Side-chain substitutions in a minibinder against a Campylobacter DUF6985 protein

This site on the Campylobacter DUF6985 domain-containing protein posed a problem of mixed chemistry: a binder had to accommodate lysines, acidic loops and exposed hydrophobic side chains on one surface. All structures and binding outcomes here were computed, not measured.

Target sequence: MLKTINDSVFGEISYKHSWFKEDEVVFFGKLQKVKIKIKAFKGEEILQSQRDNYKIFKWFIQQNLSEIYKNLQEYCEKFYETNEKIEQILELTSIYFARDGSWGMLFESKYDVENGLAILFNNDSMIVNSQDVLL

Starting design, a 68-residue minibinder: NKLSKKKKKEFEELGKEAEEKAEAFLNGEISEKEFVDFYDSIATKYLKHEKELDKIFDVLEEAYDESQ

Structure prediction before any mutation:
Amino acid sequence: MLKTINDSVFGEISYKHSWFKEDEVVFFGKLQKVKIKIKAFKGEEILQSQRDNYKIFKWFIQQNLSEIYKNLQEYCEKFYETNEKIEQILELTSIYFARDGSWGMLFESKYDVENGLAILFNNDSMIVNSQDVLL
Amino acid sequence: NKLSKKKKKEFEELGKEAEEKAEAFLNGEISEKEFVDFYDSIATKYLKHEKELDKIFDVLEEAYDESQ
Repeated sequence: MLKTINDSVFGEISYKHSWFKEDEVVFFGKLQKVKIKIKAFKGEEILQSQRDNYKIFKWFIQQNLSEIYKNLQEYCEKFYETNEKIEQILELTSIYFARDGSWGMLFESKYDVENGLAILFNNDSMIVNSQDVLL
Repeated sequence: NKLSKKKKKEFEELGKEAEEKAEAFLNGEISEKEFVDFYDSIATKYLKHEKELDKIFDVLEEAYDESQ
């Protein structure tokens, strides 16, 4: 039913509004099931920049865990006005690969069920906001 | 996911805009680039709401398929 291809980097992926597959990432000290989302419209090619980001994304998360946690914690403290640990607020659900060279981690948030939260990476920058604002 | 009244109205208005864009595209009133840019903007902005916007995306994708 869904279109499926075998990409040289992403492997077997299916299309529904974007390319996707299941993957796993260590985050919050445990193995998390996530959906990989690769932005493309029908007929658009997957970009090499998207592939390059996928090749390194697990390594990047592990290398930058402290900074990622810090940015997420700072957002939650400022905008949710809570001192709860972020692993009690956020659930990692997806990794998103945009077409402009950015990529990020998408979370469900118990304080913003409607909009969730995201952290986007572009080279060395990390930007946190609700998904409807940031994306 | 329960949607706020504001978000529901926003998606209703988006649905009307999507049908207009699909018609304009099939009638040659906007370019393929303009059409794809419109699709990409809403798909990116509302990534969390893919399921709520399924019909909108289907309308746009069907118009694209018809144009090919």

Each variant was made from the reference, the best design up to that point, and compared with it. All substitutions were in the binder, and target residues are identified as such.

Variant 1. The substitutions were Leu3 to Arg, Lys48 to Glu, Asp54 to Asn and Phe57 to Gln. Leu3 had grazed target Glu114, Lys48 had paired with target Glu108, and Asp54 and Phe57 had contacted target His17. Computationally, this binder bound far less favorably than the reference. No reliable pose emerged. Charge reversal beside the target's glutamates was a plausible but unisolated cause.

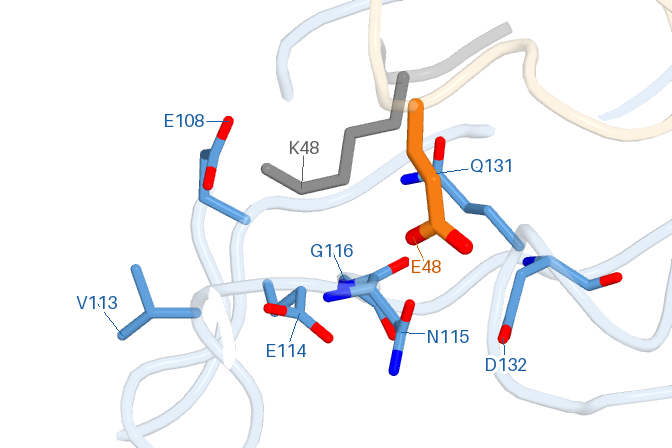
Lys48 to Glu, overlaid on the reference pose near target Glu108 and Glu114 (old side chain gray, new orange, target blue). In every panel, a dashed line is a polar contact in that particular model; some don't hold up in repeat predictions, and the text doesn't count them.

Variant 2. Lys48 to Arg and Asp65 to Glu altered residues salt-bridged to target Glu108 and Lys42, respectively. Under these substitutions, predicted binding was worse. Both bridges persisted and Arg48 added a hydrogen bond to the target Glu114 backbone, but binder His49 and Glu61 lost packing contacts. Neither substitution could be blamed individually.

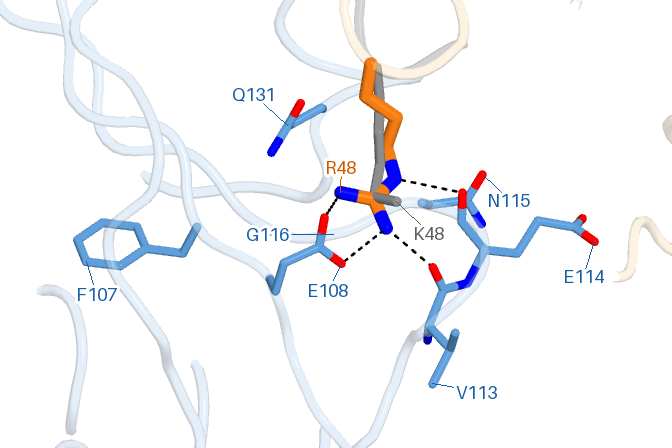
Lys48 to Arg, with target Glu108, Val113 and Glu114.

Variant 3. Asn1 to Leu, at the free terminus, accompanied His49 to Lys. His49 had packed against target Glu114 and hydrogen-bonded to its backbone. As a result, much of the predicted affinity was lost. The binder had no dependable pose, so contacts offered no explanation.

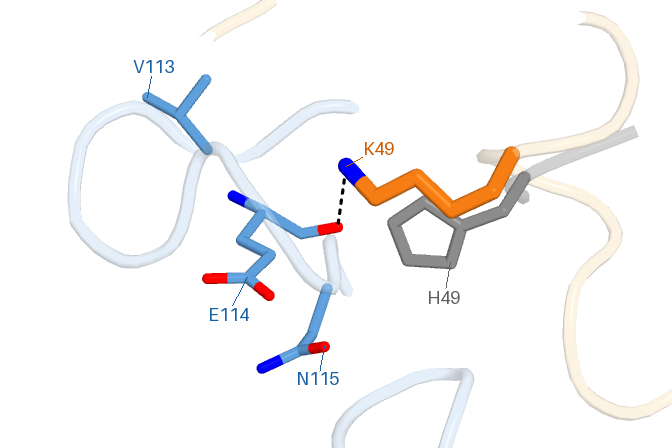
His49 to Lys, with target Val113, Glu114 and Asn115.

Variant 4. Lys48 to Arg, at the bridge to target Glu108, was combined with Phe57 to Leu, where the ring had rested on target His17. According to the prediction, the pair made the binder better at holding the target, and it became the reference. Arg48 kept the bridge and bonded to the backbone of target Val113 and Glu114, Leu57 still met His17, and binder Glu50 gained a bridge to target Lys35. Given variant 2, the effect of arginine apparently depended on the accompanying substitution.

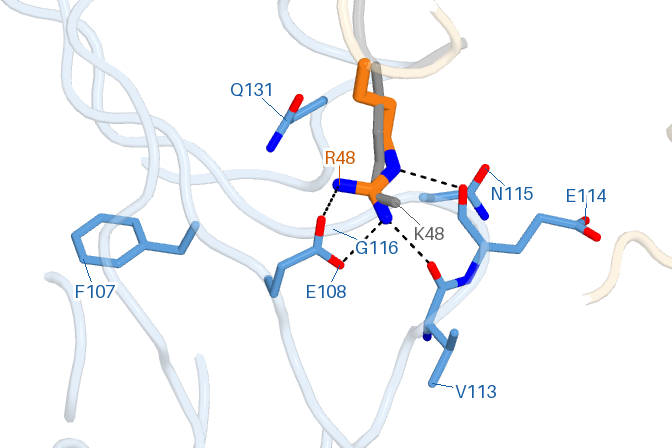
Lys48 to Arg, with target Glu108, Val113, Glu114 and Gln131.

Variant 5. The substitutions were Asn1 to His, Leu47 to Phe, Asp58 to Glu and Glu61 to Lys. Asn1 had brushed target Val113; Leu47 had nestled among target Lys37, Tyr96, Leu106 and Leu135; both acids had hydrogen-bonded to target His17. In the model, this binder bound much less favorably. Phe47 lost both leucine contacts and positions 58 and 61 released His17; either loss may have contributed.

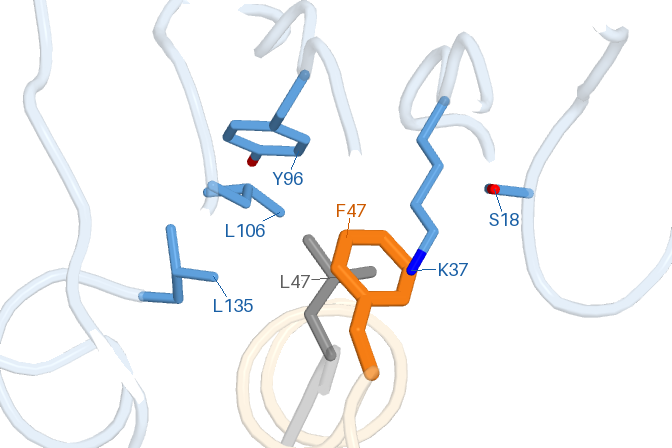
Leu47 to Phe, with target Lys37, Tyr96, Leu106 and Leu135.

Variant 6. Glu50 to Tyr and Leu57 to His replaced an acid bridging target Lys35 and Lys37 and a leucine lying against target His17. With this pair, computed binding was worse. Both new rings contacted His17, His57 with a hydrogen bond, which probably failed to offset the lost salt bridges.

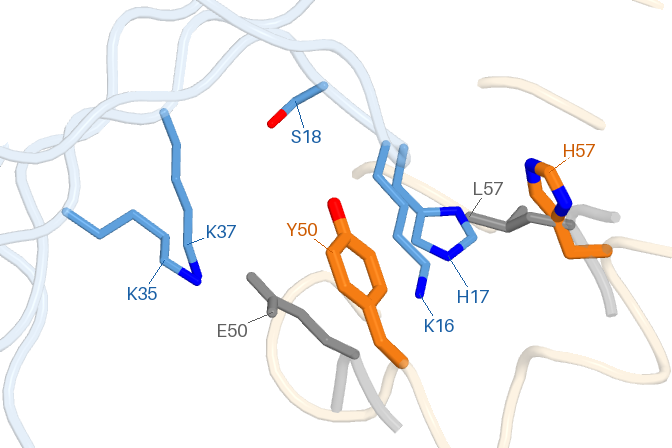
Glu50 to Tyr and Leu57 to His, with target His17, Lys35 and Lys37.

Variant 7. The substitutions were Thr44 to Trp, Arg48 to Lys, Tyr64 to Val and Asp65 to Gln. The old residues had contacted target Leu135, Glu108, Phe41 and Lys42, respectively. Predicted affinity fell sharply as a result. Trp44 lay against target Lys39 and Tyr96 instead, Lys48 gave up the bond to the target Glu114 backbone, and neutral Gln65 could not bridge Lys42. Their separate costs were unresolved.

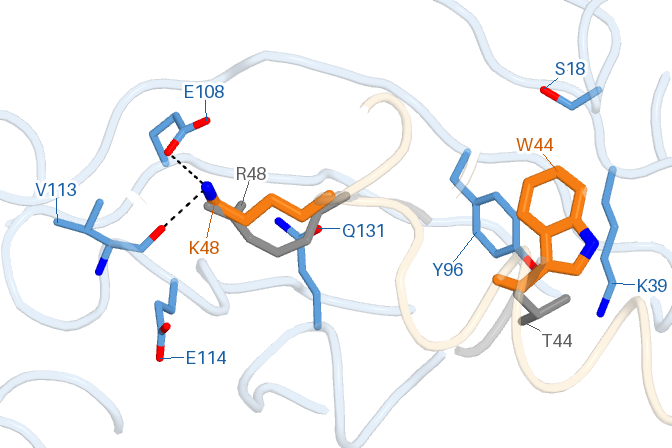
Arg48 to Lys and Thr44 to Trp, with target Lys39, Tyr96 and Glu108.

Variant 8. Glu61 to Asp shortened a helix 3 acid that had hydrogen-bonded to target His17. The prediction left the binder no better or worse at holding the target, and the reference stood. Asp61 kept that bond and added a bridge to target Lys42, while binder Tyr39 lost its bond to the His17 backbone. Either acid seemed adequate.

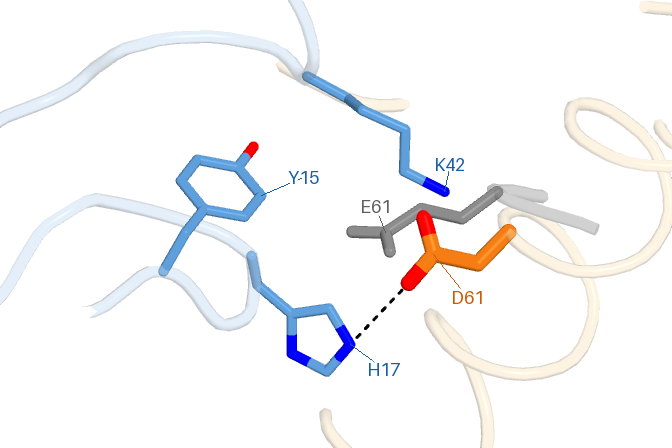
Glu61 to Asp, with target His17 and Lys42.

Variant 9. Thr44 to Asn changed a helix 2 residue that had packed against target Leu135. Computationally, this binder bound more favorably, and it became the reference. Asn44 hydrogen-bonded to target Lys39 and Tyr96. Its amide, both donor and acceptor, probably suited these polar groups better than threonine did.

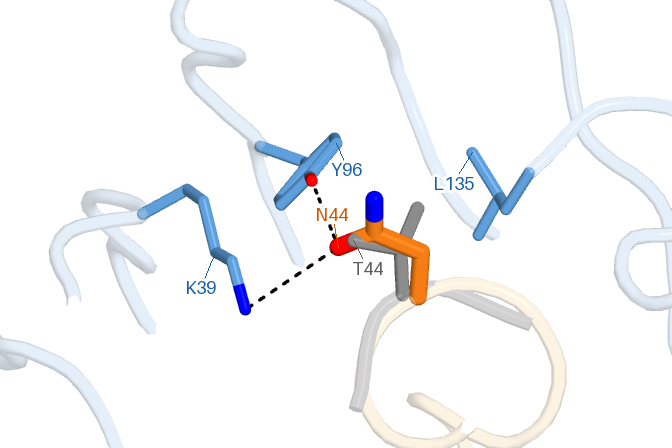
Thr44 to Asn, with target Lys39, Tyr96 and Leu135.

Variant 10. Arg48 to Asn replaced the helix 2 residue that had bridged target Glu108 and bonded to the backbone of target Val113 and Glu114. Under this substitution, modelled binding was far worse. Asn48 retained the Glu114 bond but lost the other two interactions, suggesting that this acidic region needed both length and positive charge.

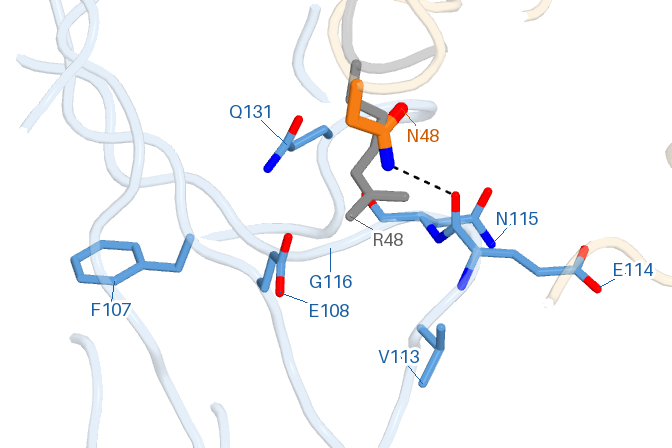
Arg48 to Asn, with target Glu108, Val113 and Glu114.

Variant 11. Asn44 to Thr and Arg48 to Tyr replaced the partner of target Lys39 and Tyr96 and that of target Glu108. As a result, predicted affinity was lost. Thr44 returned to target Leu135, and Tyr48 packed broadly along the loop without a salt bridge. Bulk may have partly compensated for charge, although the reversion at 44 confounded the comparison.

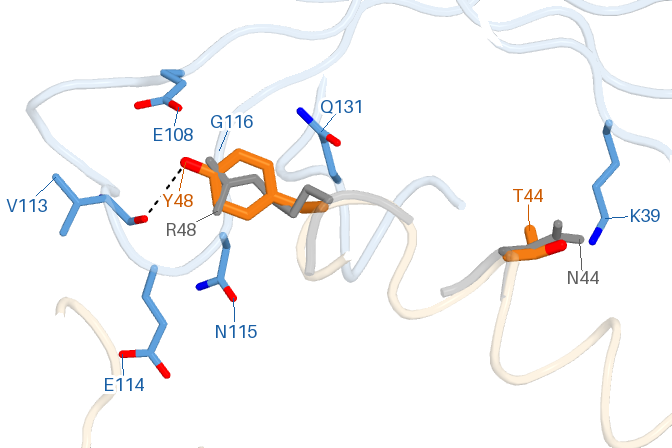
Arg48 to Tyr and Asn44 to Thr, with target Lys39, Glu108 and Glu114.

Variant 12. Asn1 to Leu and Lys45 to Met altered residues that had touched target Val113 and skimmed target Gln131, Asp132 and Leu135, respectively. According to the prediction, the binder held the target about as well as the reference, which was retained. Neither new residue made a lasting contact, so both positions seemed peripheral. This implicated His49 to Lys in variant 3.

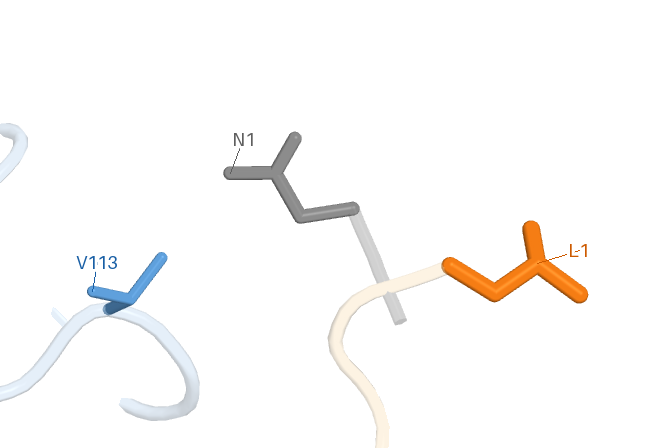
Asn1 to Leu, with target Val113.

Variant 13. Asn44 to Thr came with Lys45 to Gly. Asn44 had bonded to target Lys39 and Tyr96, while Lys45 had only skirted the target near Asp132. This binder was computed to bind less favorably. Thr44 kept only the Lys39 bond, and Gly45 made no steady contact. The reversion could explain the decline, though glycine also tends to destabilize helices.

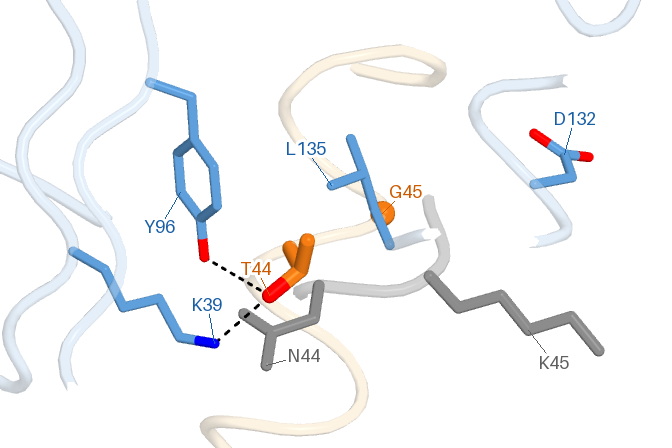
Asn44 to Thr and Lys45 to Gly, with target Lys39, Tyr96 and Asp132.

Variant 14. Tyr39 to Leu was combined with Asn44 to Thr. Tyr39 had packed on target Phe41 and bonded to the target His17 backbone; Asn44 had bonded to target Lys39 and Tyr96. Under these substitutions, predicted binding was worse. Leu39 still met Phe41, but all those hydrogen bonds disappeared. The reversion at 44 alone might have sufficed.

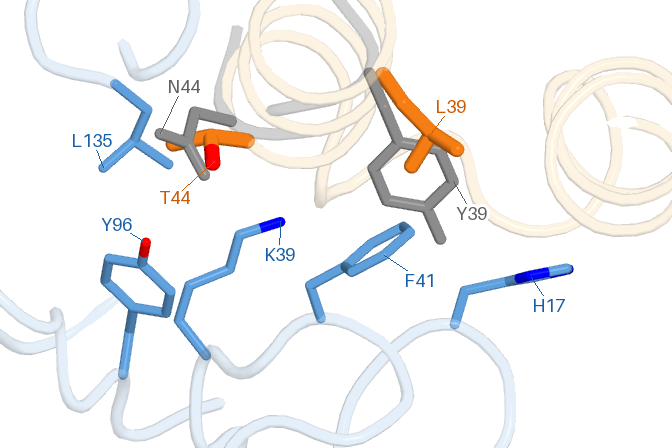
Asn44 to Thr and Tyr39 to Leu, with target His17, Lys39, Phe41 and Tyr96.

Variant 15. Asn44 to Tyr and Leu57 to Tyr replaced residues contacting target Lys39 and Tyr96, and target His17, respectively. The result was a large loss of computed affinity. Both rings packed against the same partners, but the hydrogen bonds at 44 vanished, as did the bridge from binder Glu50 to target Lys35. As in variant 7, a ring at 44 may have been too bulky.

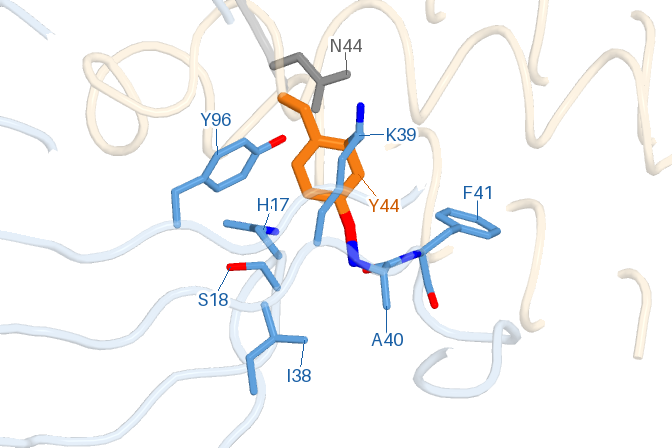
Asn44 to Tyr, with target Lys39, Phe41 and Tyr96.

Variant 16. The substitutions, all in helix 2, were Tyr39 to Phe, Lys45 to Gln, Tyr46 to Phe and Leu47 to Ile. Tyr39 had contacted target Phe41 and His17, Lys45 and Tyr46 had made little or no contact, and Leu47 had packed against target Lys37, Tyr96 and Leu135. According to the prediction, the set made the binder better at holding the target, and it became the reference. Phe39 kept Phe41, Gln45 stayed clear, and Phe46 reached His17. Ile47 retained Tyr96 and Leu135 while its backbone bonded to Lys37. Improved packing was a possible reason, but no substitution was isolated.

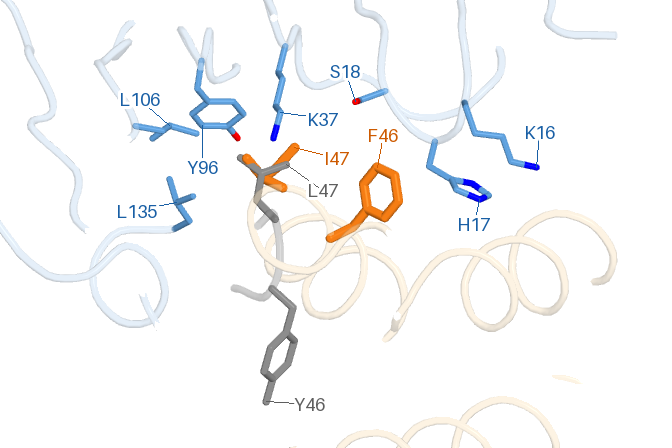
Leu47 to Ile and Tyr46 to Phe, with target His17, Lys37, Tyr96 and Leu135.

Variant 17. Asp40 to Pro replaced a helix 2 acid that had bridged target Lys39 and packed against target Phe41. Computationally, this binder bound far less favorably. Pro40 scarcely reached Lys39. Proline removed the charge and, lacking a backbone NH, probably also strained the helix.

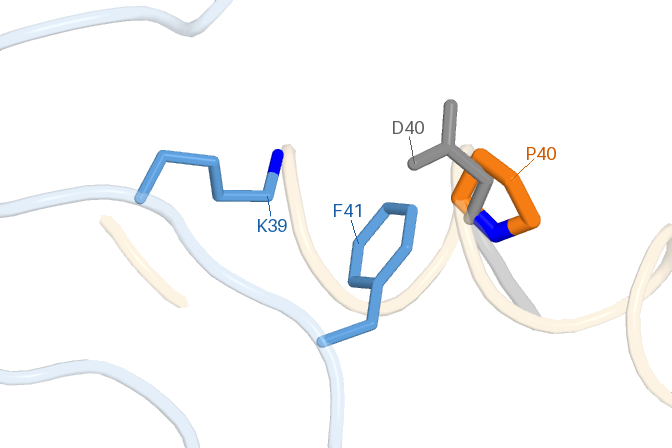
Asp40 to Pro, with target Lys39 and Phe41.

The best design was variant 16, which also carried the substitutions of variants 4 and 9. Its interface was confidently modelled, and it was predicted to bind far better than the starting design.

Final sequence: NKLSKKKKKEFEELGKEAEEKAEAFLNGEISEKEFVDFFDSIANQFIRHEKELDKILDVLEEAYDESQ

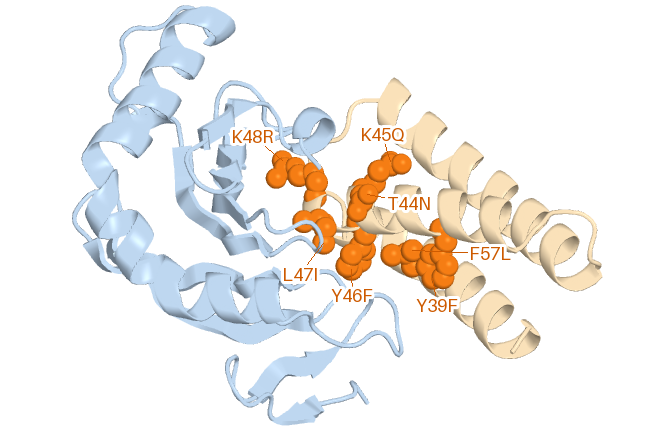
The final complex, with the target pale blue, the binder pale orange and side chains differing from the start as orange spheres.

The predictions favored a long cation at binder position 48, finally arginine, reaching target Glu108 and the Val113–Glu114 backbone, and a compact amide at 44, which in the final model bonded to target Lys39. Single substitutions supported both preferences. Evidence was less direct for an aliphatic residue at 47 against target Tyr96 and Leu135, phenylalanine at 39 against target Phe41, and Phe46 and Leu57 against target His17.

Around these, the favored design kept acids at 40, 50, 54, 58 and 65 facing the target's lysines, and an acid at 61 beside target His17. Binder Ser4, Lys7 and His49 engaged target Glu114 or Asp132. The predictions argued against a short neutral residue at 48 and proline at 40 and, from combined substitutions only, against rings at 44 or 47, lysine at 49, and removal or reversal of paired charges.